The target is the mRNA interferase HigB from Pseudomonadota: MHVITHARITEASQKWPHAQSALDGWYRIIKANDPKDFAAMKALFPAVDKVGKFYVFDIGGNKIRLIAVVMYKAKKVYIRHVLTHKEYDNENWKEG

The starting binder is an antibody Fv, with heavy (HC) and light (LC) variable domains: VH: EVQLVESGGGLVQPGGSLRLSCAASGFTIDDHSMHWVRQAPGKGLEWVAAIFAFWGLTYYADSVKGRFTISADTSKNTAYLQMNSLRAEDTAVYYCSRIDFEKDGIVWGQGTLVTVSS VL: DIQMTQSPSSLSASVGDRVTITCRASQDIDDILAWYQQKPGKAPKLLIYSADNLQSGVPSRFSGSRSGTDFTLTISSLQPEDFATYYCQQGYQYPFTFGQGTKVEIK

A model of the two together, with the target as the first chain:
């Protein structure tokens, strides 16, 4: 699938250097695969959760949450937020 | 067998240049952040620079910005530190390191000595 | 920049002693802290990663703990090979920073 955009990954990597390898790993798995639905996505990322239209990925052993919208037919993943677990639990991200 | 081997240290005059190399084996440097850390004689550790080659991300300590350039050649699995406009305070052992905060994620080389002296 | 204030700067101890070394971060760094041991002429050796995880092959007498921004390395029963300098390091944000070191000396 195609990731929209790389800038979200590089910005997060600058903010959280300790998550750089995990973000890279997430990107490489997404780039190399074309899952058809949530069940296929969960096979790739067993800890992924779906909250309404949002996919919530666990990055770096529960340090970072990557929140995306997935367009399966278009084979695109739109990164909406990259948050700490504290920011994620605050739930303000659901408003954007 | 994860290993990092530094080379290229030596004696250089102030204002001179030197390039350090860090040859990696047992892993691909493209997938990791690679770091240079230095230690002046009898002093503590100082982080110098980092690169994540796949993303084209580089970072520098303020003390070396504009003088040092970190780079990588992924085809040779080697990171580099180009050091220009060297000063006496740059005299140190330079370590190459992979620094990931996860199990077995932190690896150090043996270090290479750089001496900046007239 | 994040300052890592390490104490003490040095200590003298006997074989079998319990030794504690502390690092305080100037701001929140989560648990993104490593402890290293360094002997003269050698590279730093990783002891503890992510505040309290023991590195593979490191003796169980070493442990790490965290309370807020205060981090502690403990050696439960000091051995002859443990006389070295110890450093903490944060990896939470660039520039990465180290404590100034703690030299553990015999007697």
């Amino acid at each position: 699938m195609h990731v929209i955009t790389h800038a979200r990954i590089t910005e997060a990597s600058q903010k959280w250097p300790h998550a750089q390898s995990a973000l890279d790993g997430w990107y490489r798995i997404i780039k190399a695969n074309d899952p058809k639905d949530f069940a296929a996505m969960k096979a790739l990322f067993p800890a992924v959760d779906k909250v309404g239209k949002f996919y919530v990925f666990d990055i770096g052993g529960n340090k970072i949450r990557l929140i995306a919208v997935v367009m399966y037919k278009a084979k695109k993943v739109y990164i909406r937020h990259v948050l700490t677990h504290k920011e994620y639990d605050n739930e303000n991200w659901k408003e954007g | 067998e994860v290993q990092l081997v530094e080379s290229g240290g030596g004696l250089v005059q102030p204002g001179g240049s030197l390039r350090l190399s860090c040859a990696a084996s047992g892993f691909t440097i493209d997938d990791h952040s690679m770091h240079w850390v230095r230690q002046a004689p009898g002093k503590g550790l100082e982080w110098v620079a980092a690169i994540f080659a796949f993303w084209g991300l580089t970072y520098y300590a303020d003390s070396v910005k504009g003088r040092f350039t970190i780079s990588a050649d992924t085809s040779k699995n080697t990171a580099y530190l180009q050091m220009n406009s060297l000063r006496a305070e740059d005299t140190a052992v330079y370590y190459c390191s992979r620094i990931d905060f996860e199990k077995d994620g932190i690896v150090w080389g043996q270090g290479t000595l750089v001496t900046v002296s007239s | 920049d994040i300052q890592m204030t390490q104490s003490p700067s040095s200590l003298s101890a006997s074989v079998g002693d319990r030794v504690t070394i502390t690092c305080r971060a100037s701001q929140d760094i989560d648990d993104i802290l490593a402890w290293y041991q360094q002997k003269p002429g050698k590279a730093p050796k990783l002891l503890i990663y992510s505040a309290d995880n023991l590195q593979s092959g490191v003796p169980s007498r070493f442990s790490g703990s965290r309370s807020g921004t205060d981090f502690t390395l403990t050696i439960s029963s000091l051995q002859p090979e443990d006389f070295a300098t110890y450093y903490c390091q944060q990896g939470y944000q660039y520039p990465f920073t180290f404590g100034q070191g703690t030299k553990v000396e015999i007697k």

The site is a mostly helical surface of HigB. The HC covers a stretch from H6 to R28, while the LC meets P17, H18 and Q20 and reaches K63 on a strand. Antibody residues carry HC or LC and are numbered sequentially along each chain; unprefixed residues belong to the target. All structures and binding effects here come from prediction, with nothing measured at the bench.

## Step 1: LC Y92F

LC Y92, in CDR-L3, rests against H18. In terms of predicted binding, LC Y92F is neither a gain nor a loss relative to the running best, which remains the starting design. Phenylalanine keeps the packing and adds a backbone hydrogen bond to H18, so the hydroxyl looks dispensable.

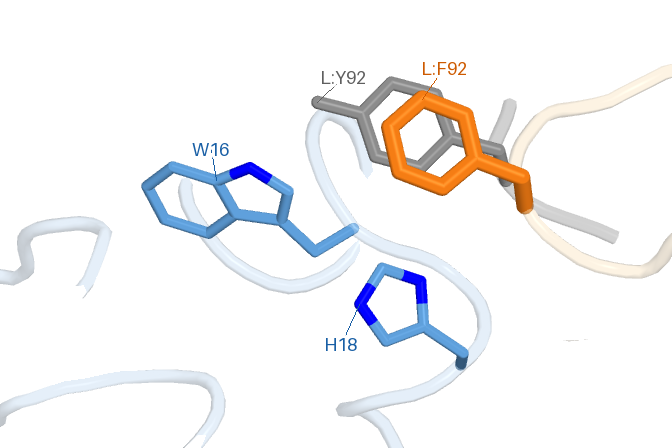
LC Y92F beside W16 and H18, with the old side chain gray, the new one orange and target residues blue. Throughout, dashed lines are the polar contacts of just the one model drawn; the text follows the consensus of the predictions, so the two can differ.

## Step 2: LC Y94V

Two residues along, LC Y94 lies on P17 and hydrogen-bonds to Q20. With LC Y94V present, the binder's hold is predicted to loosen sharply. No reliable binding arrangement emerges. Valine probably offers too little surface for the proline, and it cannot replace the hydrogen bond.

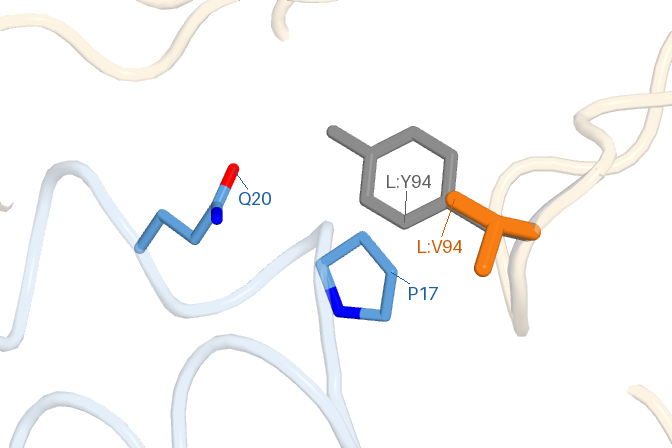
LC Y94V near P17 and Q20, superimposed on the earlier design's complex.

## Step 3: LC Y94F

LC Y94F keeps the ring that meets P17 but removes the hydroxyl that reaches Q20. It is expected to make the binder far less potent than the running best. Again the complex cannot be placed with confidence, suggesting that a ring alone is insufficient and its polar group matters.

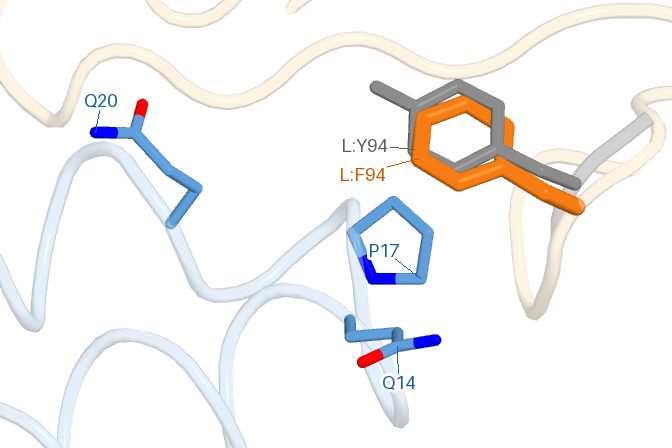
LC Y94F with Q14, P17 and Q20.

## Step 4: LC I32N

LC I32, in CDR-L1, sits against H18. Following LC I32N, the modelled complex shows severely impaired binding. Its geometry is too uncertain to read contacts from, but a polar amide is plausibly a poor substitute for hydrocarbon against the histidine ring.

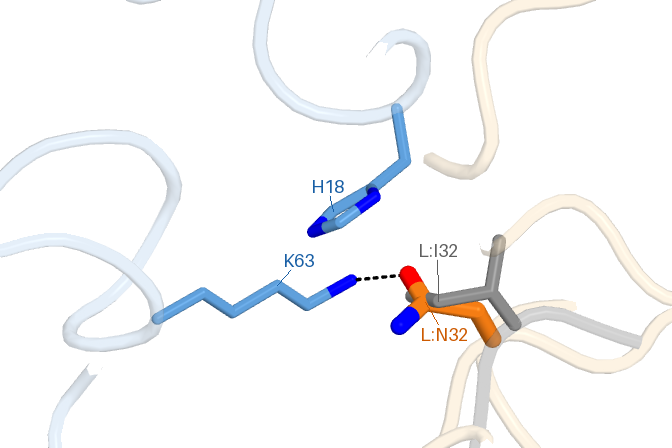
LC I32N with H18 and K63.

## Step 5: LC I32N+Y92T

LC I32N+Y92T makes both side chains that flank H18 small and polar. Placed in the running best, the pair is predicted to be highly unfavorable to binding. No dependable structure results. Threonine does not rescue the asparagine, and its own effect cannot be separated out.

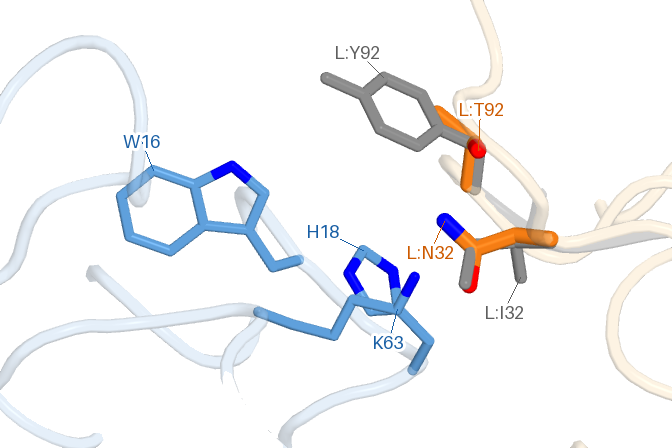
LC I32N+Y92T near W16, H18 and K63, overlaid on the earlier design's complex.

## Step 6: HC D31S+F52Y

In CDR-H1, HC D31 forms a salt bridge with R28 but also sits near the like charge of D24. In CDR-H2, HC F52 lies across Q20, S21 and D24. The computed consequence of HC D31S+F52Y for complex formation is a gain, and this becomes the running best.

Serine only brushes the target, while tyrosine keeps the packing and hydrogen-bonds to D24. Nearby, HC F54 gains contact with D24, HC W55 trades its hydrogen bond to D24 for one to S13, and HC L57 and HC Y59 lose their packing on T10 and Q14, respectively. Removing a repulsion and adding a donor should both suit an aspartate, though neither mutation is tested alone.

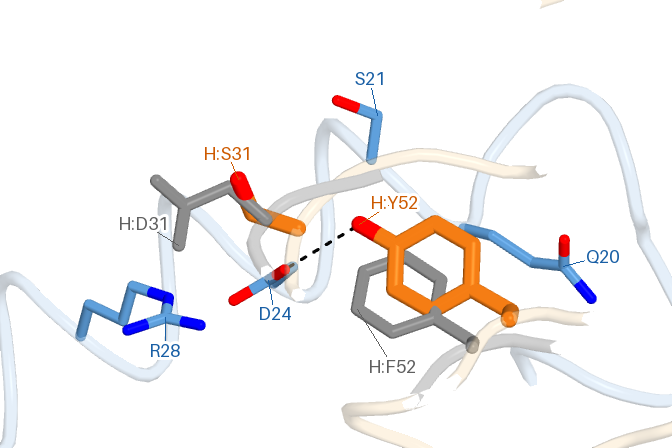
HC D31S+F52Y with Q20, S21, D24 and R28.

## Step 7: HC S33G

HC S33, in CDR-H1, only grazes Q20. For predicted binding, HC S33G is level with the running best and is not kept. Glycine makes no lasting contact, so the serine apparently contributes little.

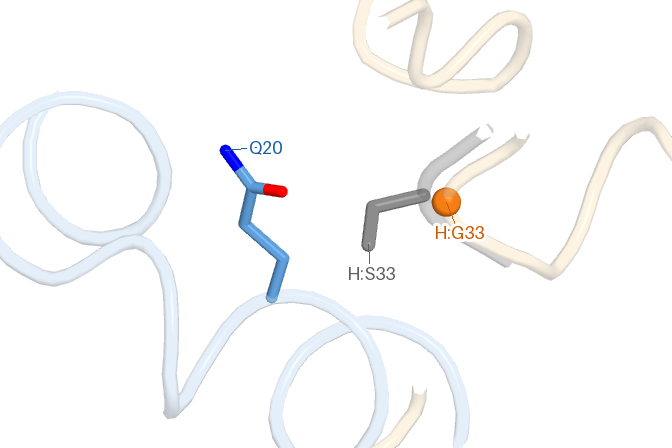
HC S33G near Q20.

## Step 8: HC Y59S

HC Y59, in CDR-H2, hydrogen-bonds to Q20. Provided HC Y59S is present, the modelled hold on the target tightens, making this the new running best.

Serine itself merely skims Q14, and HC W55 loses its contacts with S13 and the Q20 backbone. However, HC L57 returns to T10, HC T58 gains a backbone hydrogen bond to Q14, and LC Y92 gains one to H18. Removing the bulky ring probably lets the loop settle more comfortably against the helix.

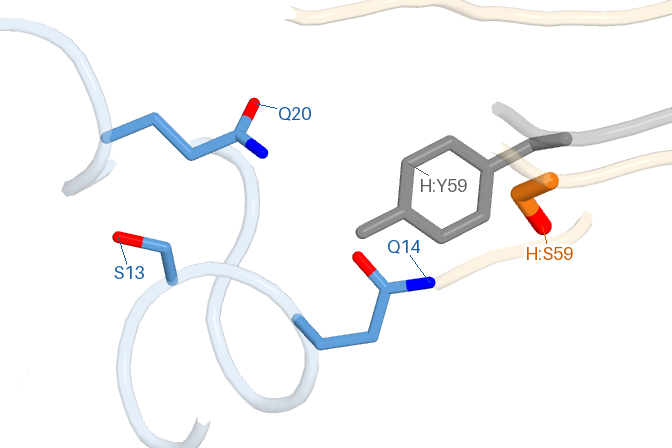
HC Y59S with S13, Q14 and Q20.

## Step 9: LC Y92F

LC Y92 now meets H18 through both ring and backbone. In this setting, LC Y92F is expected to leave the binder about as potent as the running best, which stands. Both interactions survive, as fits contacts that need no hydroxyl.

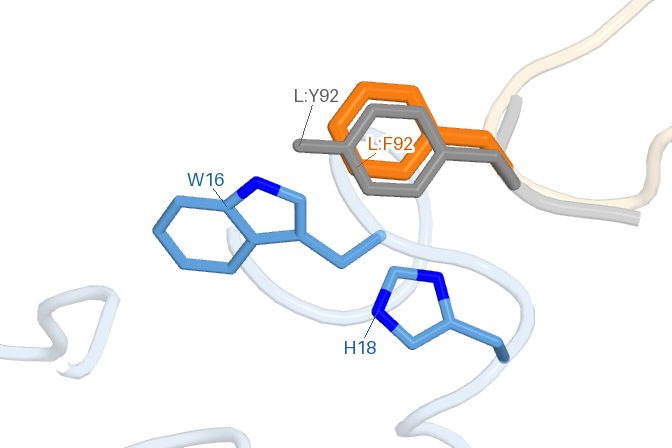
LC Y92F with W16 and H18.

## Step 10: HC T58D + LC D31K+Y92T

HC T58 bonds to Q14 through its backbone, LC D31 in CDR-L1 forms a salt bridge with K63, and LC Y92 holds H18. After HC T58D + LC D31K+Y92T, the complex shows impaired binding in the prediction.

Neither new charged residue makes a stable contact, and threonine retains only the backbone bond to H18. Extra contacts from HC W55 to Q20, L23 and D24 do not compensate. Putting a lysine opposite K63 is a plausible cause, but any of the three could contribute.

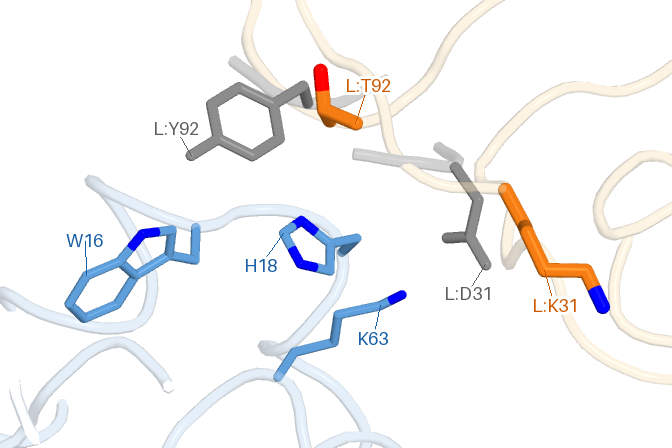
The LC D31K+Y92T mutations with W16, H18 and K63.

## Step 11: HC I99L + LC Q55E

Neither HC I99 in CDR-H3 nor LC Q55 in CDR-L2 touches the target consistently. HC I99L + LC Q55E appears unfavorable to modelled binding. The replacements also stay clear of HigB, yet the binder docks differently. Direct contacts do not explain this; an effect on loop support is possible.

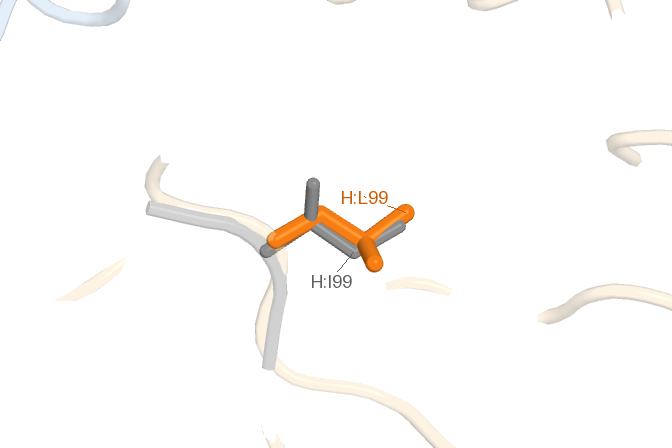
HC I99L, with the old binder superimposed on the new arrangement and no target residue close enough to draw.

## Step 12: HC S33R+Y52H + LC Y94W

HC S33 grazes Q20, HC Y52 lies on Q20 and D24 and bonds to the latter, and LC Y94 covers P17. Together, HC S33R+Y52H + LC Y94W make no real difference to predicted complex formation, and none is kept.

Arginine reaches Q14, P17 and Q20 with hydrogen bonds, and histidine preserves the bond to D24, which HC W55 also engages. Tryptophan covers P17 and bonds to the Q14 backbone. Like tyrosine, it combines a ring with a donor, which may be why it is tolerated here, although gains and losses could be cancelling.

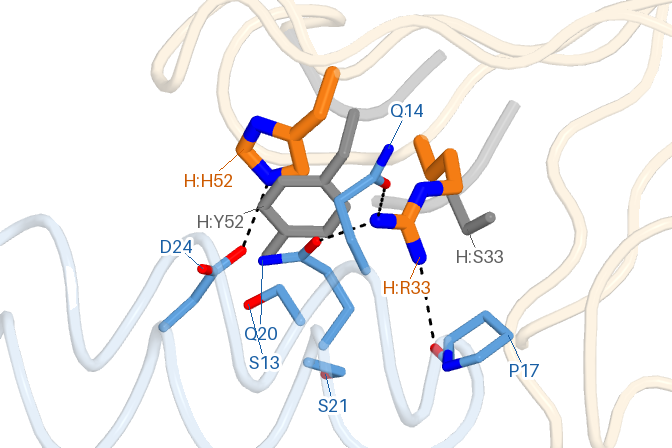
HC S33R+Y52H with Q14, P17, Q20 and D24.

## Step 13: HC F54L + LC Y92F+F96L

HC F54 in CDR-H2 presses on Y27 and R28, LC Y92 on H18, and LC F96 in CDR-L3 on P17. In terms of predicted binding, HC F54L + LC Y92F+F96L falls far behind the running best.

LC F92 keeps H18 and adds W16, but the leucines make only glancing contact, with D24 and P17 respectively. Since LC Y92F is neutral alone, the likely cost is losing one or both of the other rings, whose broad faces leucine cannot match.

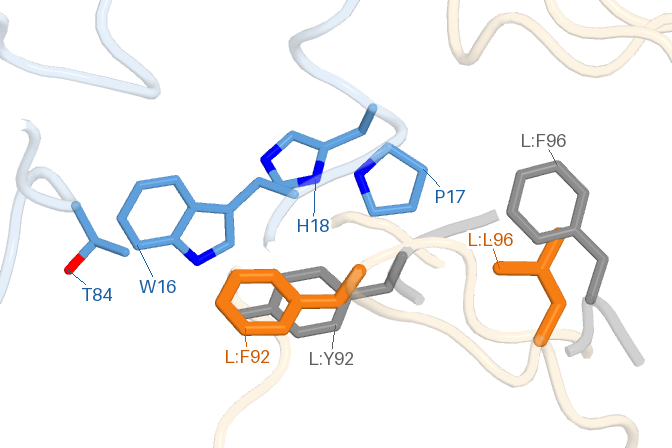
The LC Y92F+F96L mutations with W16, P17 and H18.

## Step 14: HC S31H + LC Y92Q+F96I

HC S31 lightly touches S21, D24 and R28, while LC Y92 and LC F96 lie on H18 and P17. With HC S31H + LC Y92Q+F96I, the binder's grip is expected to hold about steady, and the running best stays.

Histidine packs against D24 and R28 and bonds to D24, glutamine bonds to H18, and LC Y94 bonds to Q20. Isoleucine scarcely reaches P17. The polar contacts may offset lost packing. Tolerating an aliphatic residue at LC 96 also points tentatively to HC F54L as the larger problem in step 13.

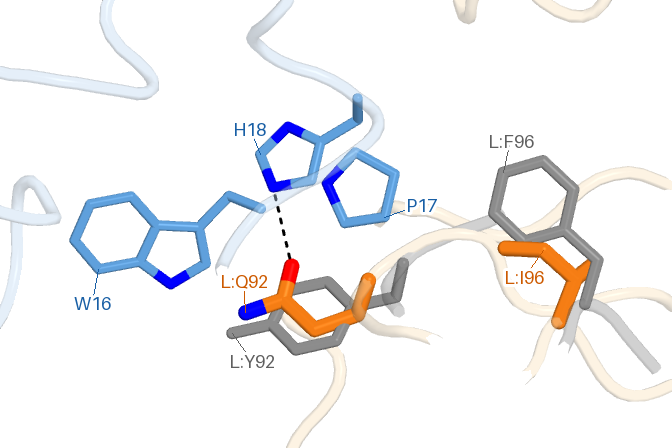
The LC Y92Q+F96I mutations with W16, P17 and H18.

## Step 15: HC T58I

HC T58 contacts Q14 through its backbone. HC T58I is predicted to leave potency essentially unchanged and is not carried forward. The hydrogen bond fades to a slight touch while HC L57 gains packing on S13, perhaps an even exchange.

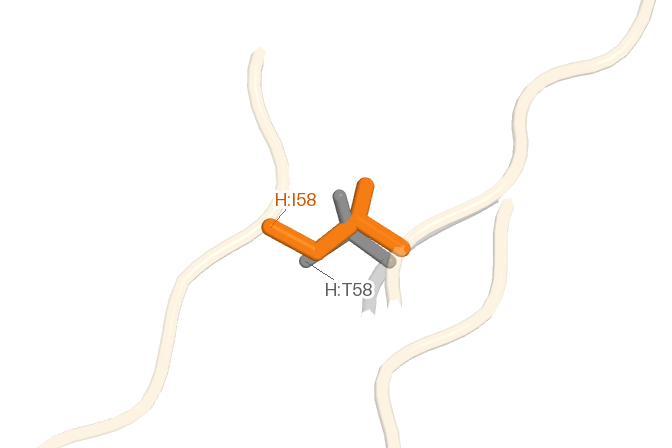
HC T58I, with no target residue close enough to draw.

## Step 16: HC S33G+D100L + LC Y92F

HC S33 skims Q20, HC D100 in CDR-H3 now only skims S21, and LC Y92 holds H18. Following HC S33G+D100L + LC Y92F, the modelled complex shows improved binding, and all three enter the running best.

Glycine and leucine remain marginal contacts, while phenylalanine packs against both W16 and H18. HC S31 gains a backbone hydrogen bond to S21, and LC Y94 bonds to Q20. HC S33G and LC Y92F were each neutral alone, so removing a poorly paired charge at HC 100 may help, but the benefit could require the combination.

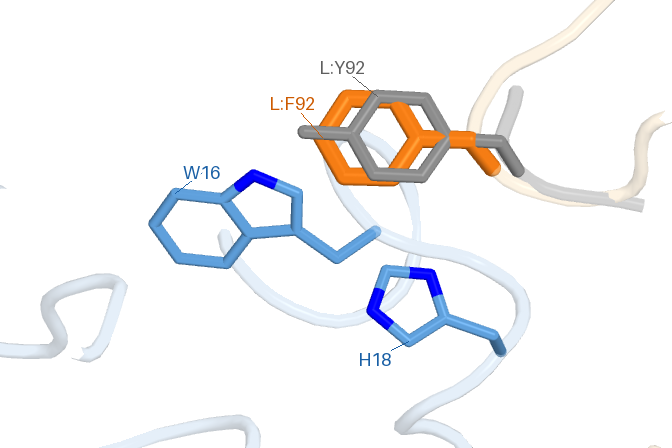
The LC Y92F mutation with W16 and H18.

## Step 17: LC I32V

LC I32 now touches both H18 and K63. LC I32V seems inconsequential for predicted binding and is not kept. Valine loses K63 but still covers H18. Taken with the asparagine result, this suggests that nonpolar character matters more than exact length.

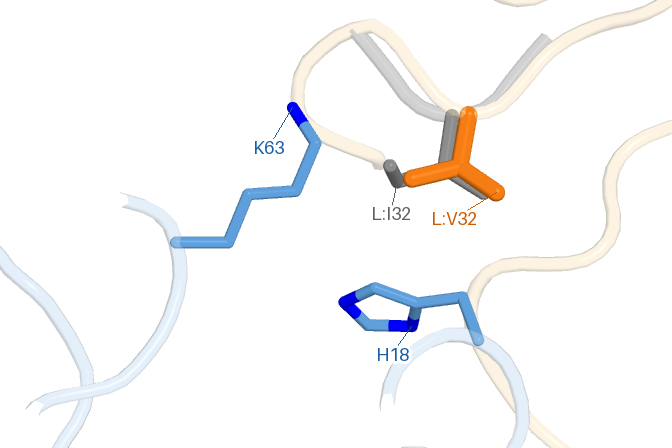
LC I32V with H18 and K63.

## Step 18: LC Y94I

LC Y94 covers P17 and bonds to Q20. The computed effect of LC Y94I on complex formation is a loss, so tyrosine stays. Isoleucine still meets P17, but the bond to Q20 disappears, as does that from HC T58 to Q14, despite added packing by HC W55 and HC L57. Once more, a purely nonpolar side chain seems inadequate here.

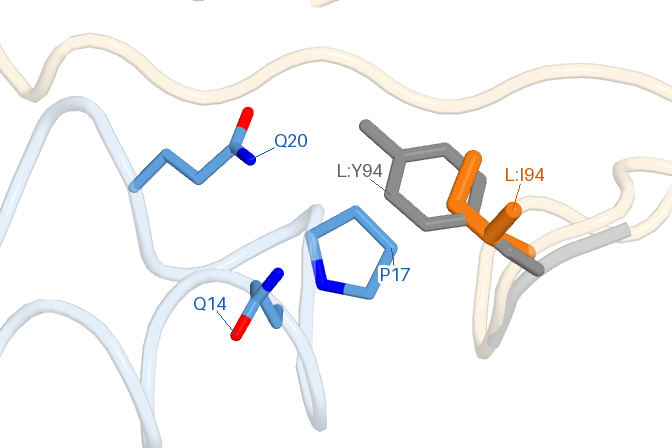
LC Y94I with Q14, P17 and Q20.

## What HigB asks of a binder

The best design comes from step 16 and carries HC D31S+S33G+F52Y+Y59S+D100L + LC Y92F: VH: EVQLVESGGGLVQPGGSLRLSCAASGFTIDSHGMHWVRQAPGKGLEWVAAIYAFWGLTSYADSVKGRFTISADTSKNTAYLQMNSLRAEDTAVYYCSRILFEKDGIVWGQGTLVTVSS VL: DIQMTQSPSSLSASVGDRVTITCRASQDIDDILAWYQQKPGKAPKLLIYSADNLQSGVPSRFSGSRSGTDFTLTISSLQPEDFATYYCQQGFQYPFTFGQGTKVEIK

It is predicted to bind far better than the starting design, with moderate confidence in the modelled interface.

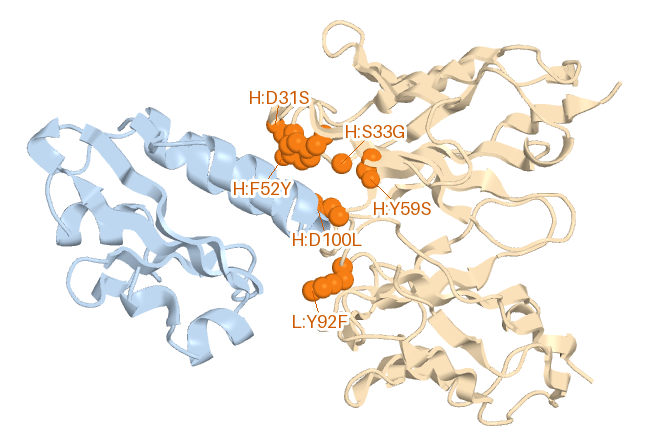
The final complex, with HigB pale blue, the binder pale orange and side chains that differ from the start as orange spheres.

On the LC, the predictions favor an aromatic with a hydrogen-bond donor at position 94, where tyrosine covers P17 and reaches Q20. H18 is best flanked by a branched nonpolar residue at LC 32, with either tyrosine or phenylalanine at LC 92. LC F96 adds cover for P17, and aspartates at LC 30 and 31 complement K63.

On the HC, they favor a ring with a donor for D24 at position 52, alongside a neutral residue at 31. HC F54 against Y27 and R28 looks worth preserving. HC W55, spanning H6, I9, T10 and Y27, and HC D30, paired with R28, also carry the interface, though neither was varied. Serine is preferred to tyrosine at HC 59, and leucine suits HC 100 in the combination tested.

The predictions argue against a purely nonpolar residue at LC 94, asparagine at LC 32, and replacing the HC 54 and LC 96 rings together. More tentatively, they discourage like charges facing D24 or K63, and treating residues outside the contact surface as free to change.